# Side-chain swaps in a minibinder against a bacterial redox protein

The target was a Lactobacillaceae redox protein described as a regulator of disulfide bond formation, or possibly one domain of it.

Target sequence: MEELRLSDFPILYTTQAVNEDGIEGHAYIPNGLEVAVSSPLKAVPGSNPEQLIGLALSTCLNATLEAIEKEHGQTHQSKVVTTVKMSRDRFGYQFFLDARVTIPEVDAETAARWLAIAETRCPVAKLVGPSANVTIQLA

The site spanned strands bearing Phe96, Arg100 and Gln137, loops around Arg90 and from Pro130 to Asn133, and a helical surface including Ala112 and Ala116.

The starting binder had 69 residues: GDVDFDSMSDQELEAFGQALRNAKARAMRRARNNPEVLEGENFRRYRAELRELISMQEDHIEAYARRFQ

Modelled complex:
């Protein structure tokens, strides 16, 4: 059994994401990104949790795939498209995320293996991937 | 893939979704904690397991949408 020490994995990055306005107004990072937000159910400009979580998964997973491509001597060519849907459930609302991944220039078995490796490394995929509402697979 | 979701009660349908989540979480945690799961024949078995779970998950999502839309 390999010995694991928590002191070997210091925190590398900390930020705060703030919303004081609810569904209409702004969400922000202090001294950083500011995003106008609005309800996805209204025809009003603005982002929403659906878009933000979709972008979080697509970005984190594709960045992980980029690192794997580099490990194998390839330039970055992968693409992740996450479809996010929202519906009601018995107690409120739920999201569904369907991430479809393209990894070109390798055969299907290699692409599947690289995606599986990426899912073990990508922190967003680790957080949400076990959900019955989240699907991550090759396009 | 031979699960008849339409014959399930509302409670059975919801419990099936939770069981899928639990099975998926266990499989993914095993791969995360044991790199050999993603190698050679082990990977083919892991891939087959996840493809079956994802297929059932997709069918379950469609059945849920039909019932609770």
């Amino acid at each position: 059994m390999e010995e694991l020490r928590l002191s070997d994995f210091p925190i590398l990055y900390t930020t705060q994401a703030v919303n004081e306005d609810g569904i209409e107004g702004h969400a922000y990072i202090p001294n950083g990104l500011e995003v106008a937000v609005s309800s996805p159910l209204k025809a009003v400009p603005g982002s929403n949790p659906e878009q933000l979580i979709g972008l979080a998964l697509s970005t984190c997973l594709n960045a992980t795939l980029e690192a794997i491509e580099k490990e194998h001597g390839q330039t970055h060519q992968s693409k992740v498209v996450t479809t996010v849907k929202m519906s009601r459930d018995r107690f409120g609302y739920q999201f569904f995320l369907d991430a479809r991944v393209t990894i070109p220039e390798v055969d299907a078995e290699t692409a599947a293996r690289w995606l599986a490796i990426a899912e073990t490394r990508c922190p967003v995929a680790k957080l949400v991937g076990p959900s019955a509402n989240v699907t991550i697979q090759l396009a | 893939g031979d699960v008849d979701f339409d014959s399930m009660s509302d409670q059975e349908l919801e419990a099936f979704g939770q069981a899928l989540r639990n099975a998926k979480a266990r499989a993914m945690r095993r791969a995360r904690n044991n790199p050999e799961v993603l190698e050679g024949e082990n990977f083919r078995r892991y891939r087959a397991e996840l493809r079956e779970l994802i297929s059932m998950q997709e069918d379950h999502i469609e059945a849920y949408a039909r019932r609770f839309q």

The structures and effects described here came from computer prediction, not measurement, and real binding may differ. Each trial made one or two swaps in the binder, always starting from the best design so far.

## Trial 1: K24M

Lys24, in the binder's first helix, had no assignable partners, because the starting design could not be placed reliably on the target. For binding, K24M was predicted to be detrimental. The variant's placement was also uncertain, so no contacts explained the result.

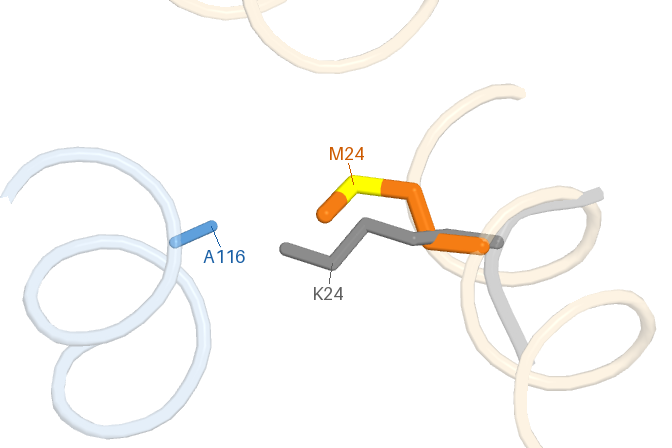
K24M near target Ala116, with the old binder laid onto the new pose (old side chain gray, new orange, target residues blue). Here and below, any dashes link polar atoms that lie close in one sampled model; only those that persist from model to model count as bonds in the text.

## Trial 2: R21S

Arg21, in the same helix, likewise had no defined partner. When introduced, R21S greatly improved predicted binding, and it was kept. Ser21 hydrogen-bonded to the backbone of target Pro130. A small polar side chain probably let the helix approach this loop more closely than a long arginine could.

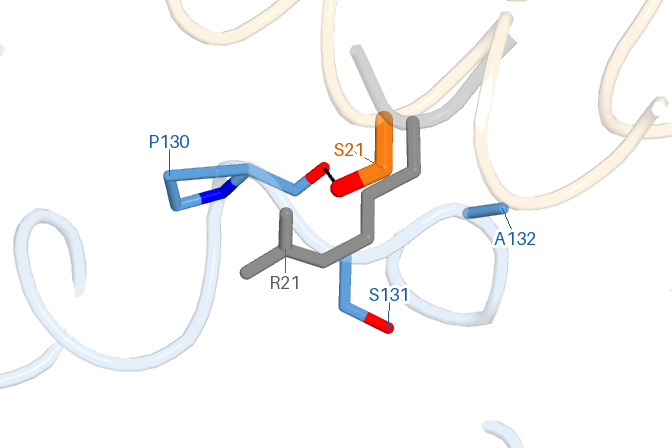
R21S beside target Pro130, Ser131 and Ala132.

## Trial 3: M28L

The binder's Met28 rested against target Gly129 and Pro130. With M28L, computed affinity rose, and the swap was carried forward. Leu28 touched only Pro130, so the gain may have reflected a less flexible side chain, which costs less to immobilize.

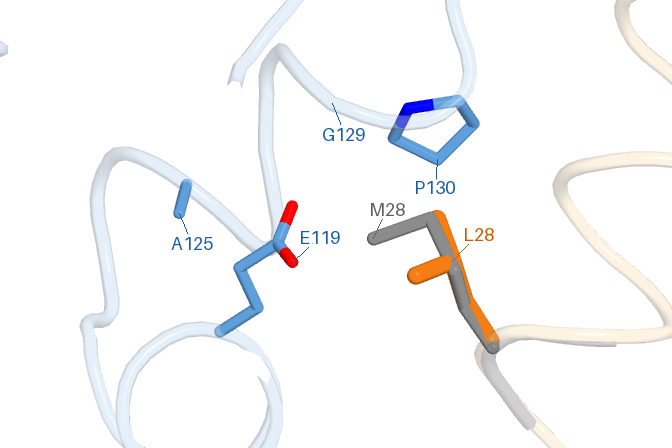
M28L with target Glu119, Ala125, Gly129 and Pro130.

## Trial 4: E14R

Glu14, in the binder's first helix, formed a salt bridge with target Arg90. Introducing E14R sharply lowered predicted binding. Arg14 put a positive charge near Arg90, presumably turning attraction into repulsion.

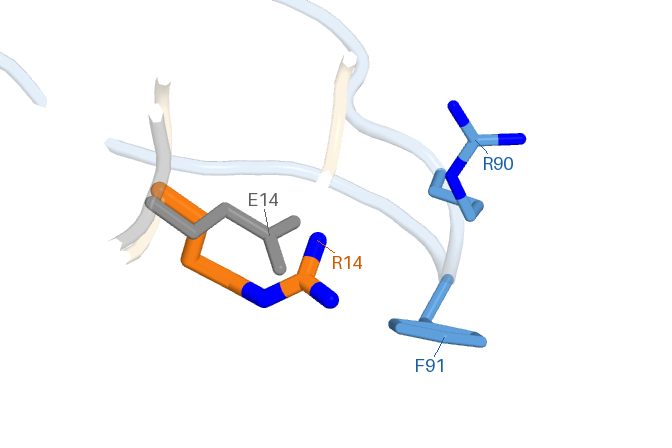
E14R near target Arg90 and Phe91.

## Trial 5: E14Y

This swap replaced the same salt-bridging glutamate with tyrosine. The variant was expected to bind far less tightly than the best design so far. Tyr14 found no lasting partner, suggesting that losing the bridge was costly even without repulsion.

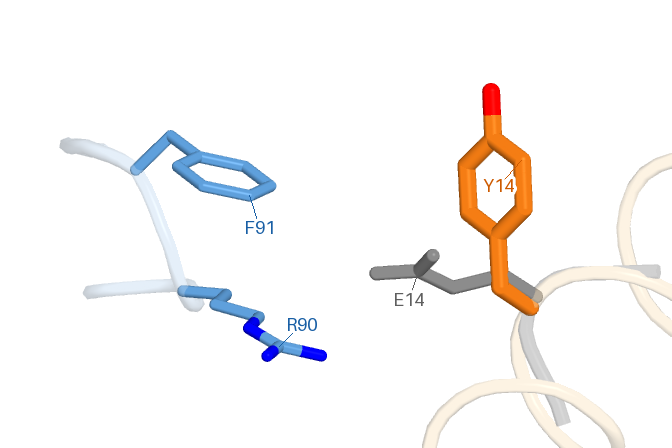
E14Y near target Arg90 and Phe91.

## Trial 6: Q11W and I61H

The binder's Gln11 made no regular contact, while Ile61, in its second helix, lay against target Phe96 and Asn133. The two swaps were predicted to be strongly detrimental, and the binder no longer had a reliable placement. Polar histidine may have suited Phe96 poorly, but its effect could not be separated from the tryptophan's.

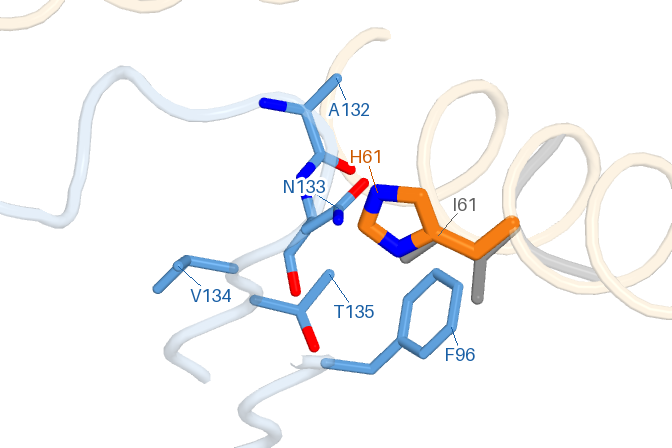
I61H, laid onto the earlier design's pose, with target Phe96 and Ala132 through Thr135.

## Trial 7: K24M and L28F

The binder's Lys24 now hydrogen-bonded to the backbone of target Gly129, Ser131 and Val134, and both it and Leu28 touched Pro130. Together, the swaps severely impaired modelled binding, leaving no dependable arrangement of the complex. Methionine cannot donate lysine's hydrogen bonds, and phenylalanine may have crowded the proline; either could have been responsible.

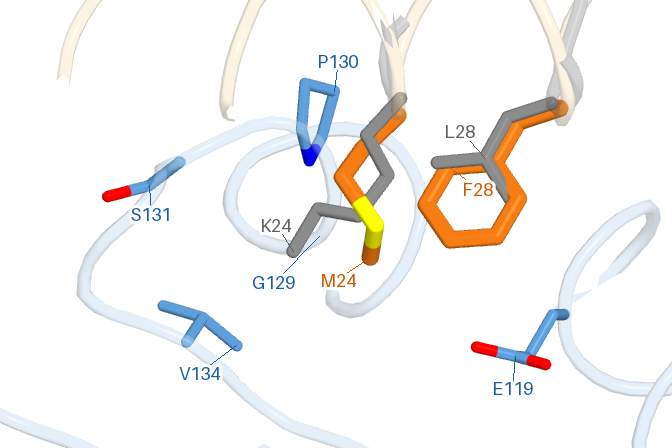
K24M and L28F, laid onto the earlier design's pose, with target Gly129, Pro130, Ser131 and Val134.

## Trial 8: I61V

This swap shortened the binder's Ile61, the neighbor of target Phe96 and Asn133, by one carbon. With valine there, predicted affinity fell steeply. Val61 reached Phe96 but not Asn133, and the binder's Gln57 traded hydrogen bonds to the backbone of target Ser131 and Ala132 for bonding to Pro130. Isoleucine's extra reach apparently helped seat the second helix.

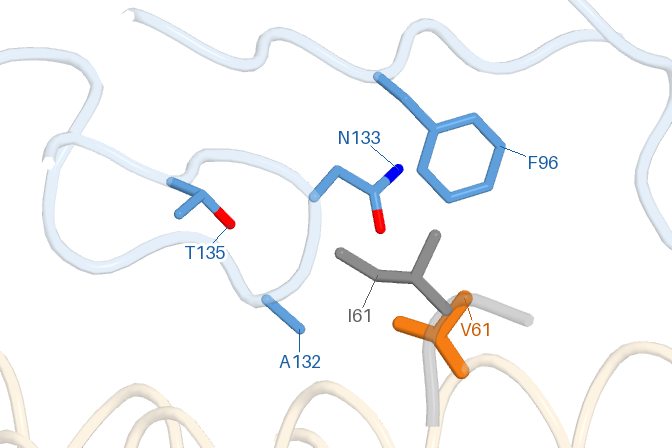
I61V with target Phe96, Ala132, Asn133 and Thr135.

## Trial 9: E14T

Threonine replaced the binder's Glu14, the partner of target Arg90. Introducing it greatly lowered computed binding. Thr14 made no persistent contact. Small and large neutral residues had now fared alike, pointing to charge as the missing property.

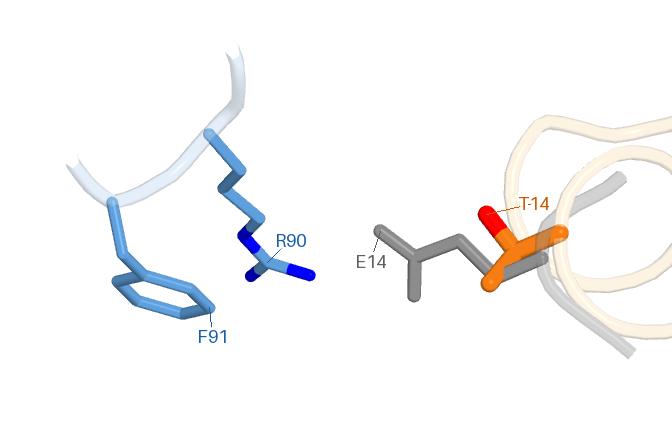
E14T near target Arg90 and Phe91.

## Trial 10: I54L and I61F

In the binder's second helix, Ile54 leaned on target Gln137, and Ile61 on Phe96 and Asn133. The double variant was expected to bind much less tightly than the best design so far. Leu54 still met Gln137, but Phe61 touched only Phe96, and the binder's Glu58 lost its salt bridge to target Arg100. Altered shapes may have displaced the helix, though neither swap was tested alone.

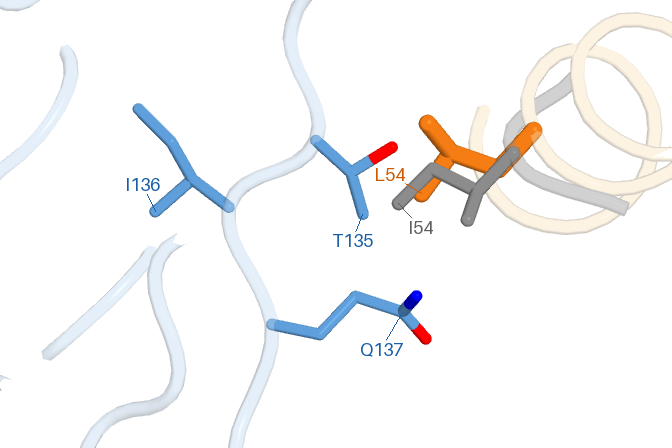
I54L beside target Thr135, Ile136 and Gln137.

## Trial 11: I61T

Threonine, branched like isoleucine but smaller and polar, replaced the binder's Ile61 beside target Phe96 and Asn133. For binding, the swap was predicted to be highly detrimental. Like valine, Thr61 kept Phe96 and lost Asn133, again suggesting that branching without sufficient reach was inadequate.

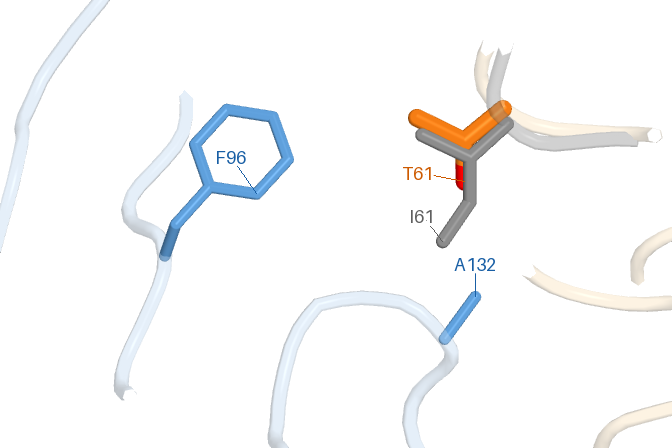
I61T near target Phe96 and Ala132, with the old binder laid onto the new pose.

## Trial 12: A65I

The binder's Ala65, a helical turn beyond Ile61, had no consistent contact with the target. When introduced, A65I improved predicted binding, and it joined R21S and M28L. Ile65 reached target Phe96, probably burying more of the aromatic ring, although the binder's Ile54 eased away from target Gln137.

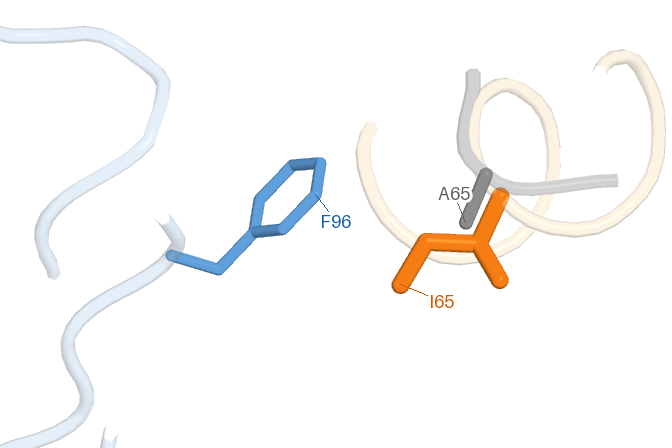
A65I beside target Phe96.

## Trial 13: G17K and I54F

The binder's Gly17 only grazed target Ala132, and Ile54 lightly brushed Thr135, Ile136 and Gln137. With both swaps, computed affinity dropped sharply, and the binder's position became uncertain. Either larger side chain may have lacked room, since slight contact need not mean free space.

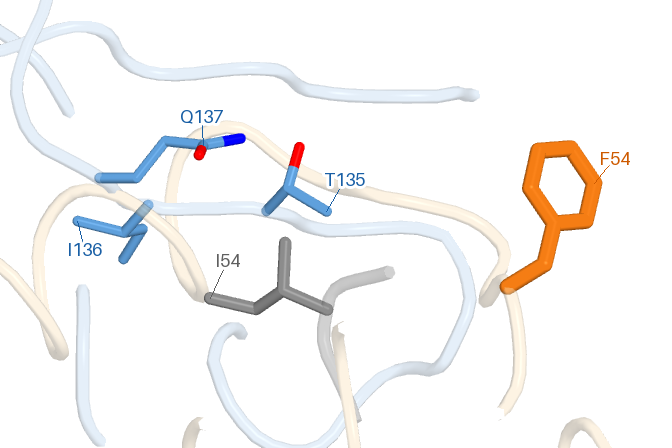
I54F, laid onto the earlier design's pose, with target Thr135, Ile136 and Gln137.

## Trial 14: E14D and S21I

The binder's Glu14 paired with target Arg90, while Ser21 bonded to the Pro130 backbone and nestled against Ala132. Introducing both swaps greatly lowered predicted binding, and no trustworthy placement emerged. Isoleucine's bulk and lack of a hydroxyl offered one explanation, aspartate's shorter reach another.

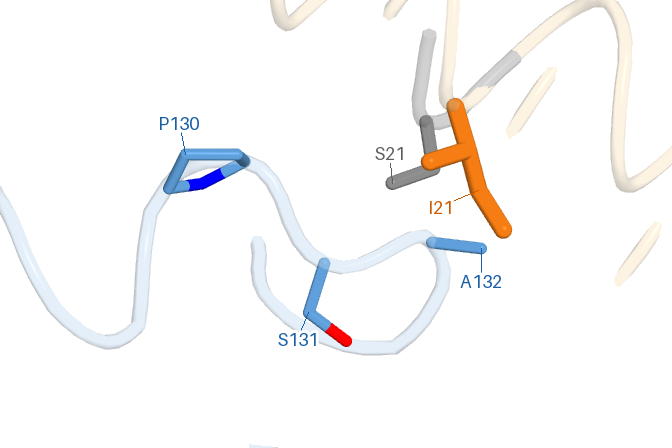
S21I beside target Pro130, Ser131 and Ala132.

## Trial 15: E14D and H60W

The binder's Glu14, bridged to target Arg90, was again shortened, while His60, which had no stable partner, became tryptophan. This variant was expected to bind more tightly than the best design so far, and both swaps were kept.

Asp14 preserved the salt bridge, and Trp60 settled against target Phe96 and Ala132. The binder's Ser21 moved its hydrogen bond to the Ala132 backbone, and Lys24 lost its bond to target Ser131. Added nonpolar burial plausibly helped, but neither swap could be credited alone. Aspartate's acceptability here suggested that S21I had caused the preceding loss.

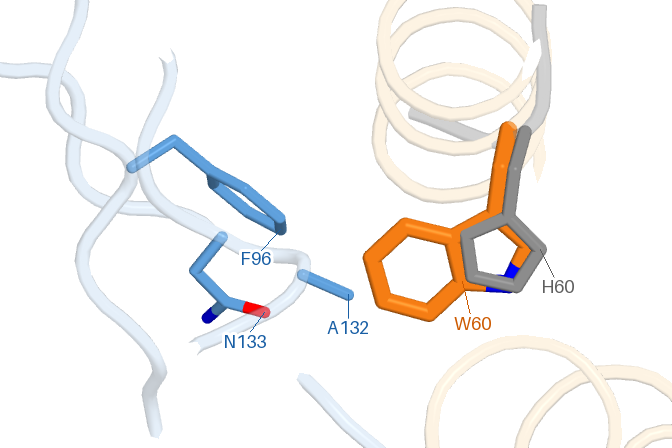
H60W with target Phe96, Ala132 and Asn133.

## Trial 16: E62A

Glu62, in the binder's second helix, had no sustained contact with the target. For binding, E62A was predicted to be roughly neutral, and it was not kept. Ala62 found no partner either, consistent with a position outside the interface.

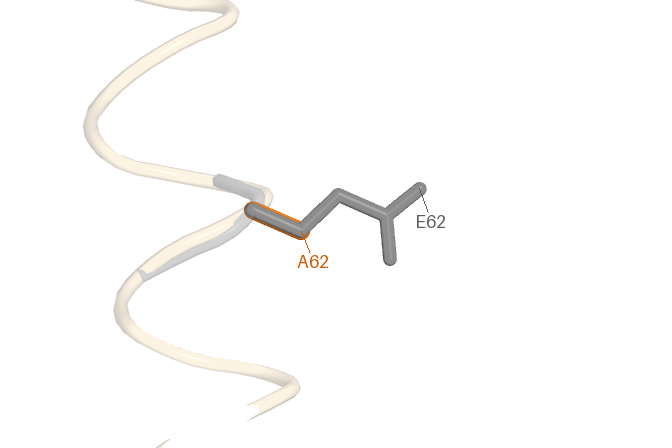
E62A, with no target residue close enough to be drawn.

## The final design

The best design overall carried E14D, R21S, M28L, H60W and A65I. It was predicted to bind far better than the start, with a confidently modelled interface.

Final sequence: GDVDFDSMSDQELDAFGQALSNAKARALRRARNNPEVLEGENFRRYRAELRELISMQEDWIEAYIRRFQ

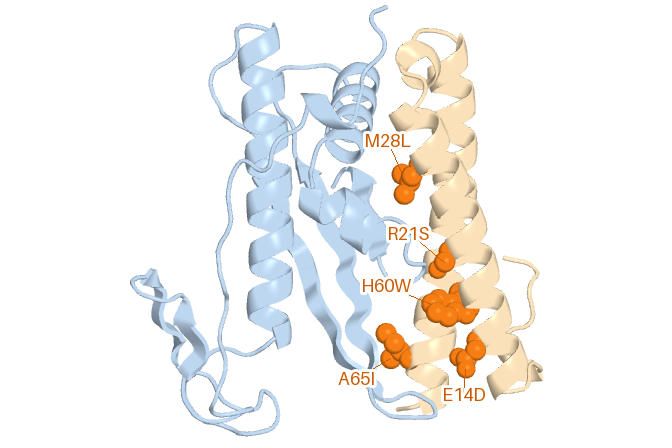
The final complex, with the target pale blue, the binder pale orange and side chains that differ from the start as orange spheres.

## What this target wants from a binder

In the binder's first helix, the predictions favored a close fit to the target's Pro130 loop: a small hydrogen-bonding serine at 21, a lysine reaching the backbone at 24, and leucine at 28. Position 14 called for a negative charge facing target Arg90.

In the second helix, they favored nonpolar cover for target Phe96, supplied by Trp60, Ile61 and Ile65. Untested binder positions also contributed modelled contacts: Gln57 bonded to the target backbone, Arg44 and Glu58 paired with target Glu109 and Arg100 respectively, and Leu38 and Phe43 covered the helical surface.

The predictions disfavored arginine at 21, neutral or positive residues at 14, and shorter side chains at 61. Added bulk at 17, 21, 28 or 54 and aromatic rings at 61 also looked risky, although that evidence came only from paired swaps.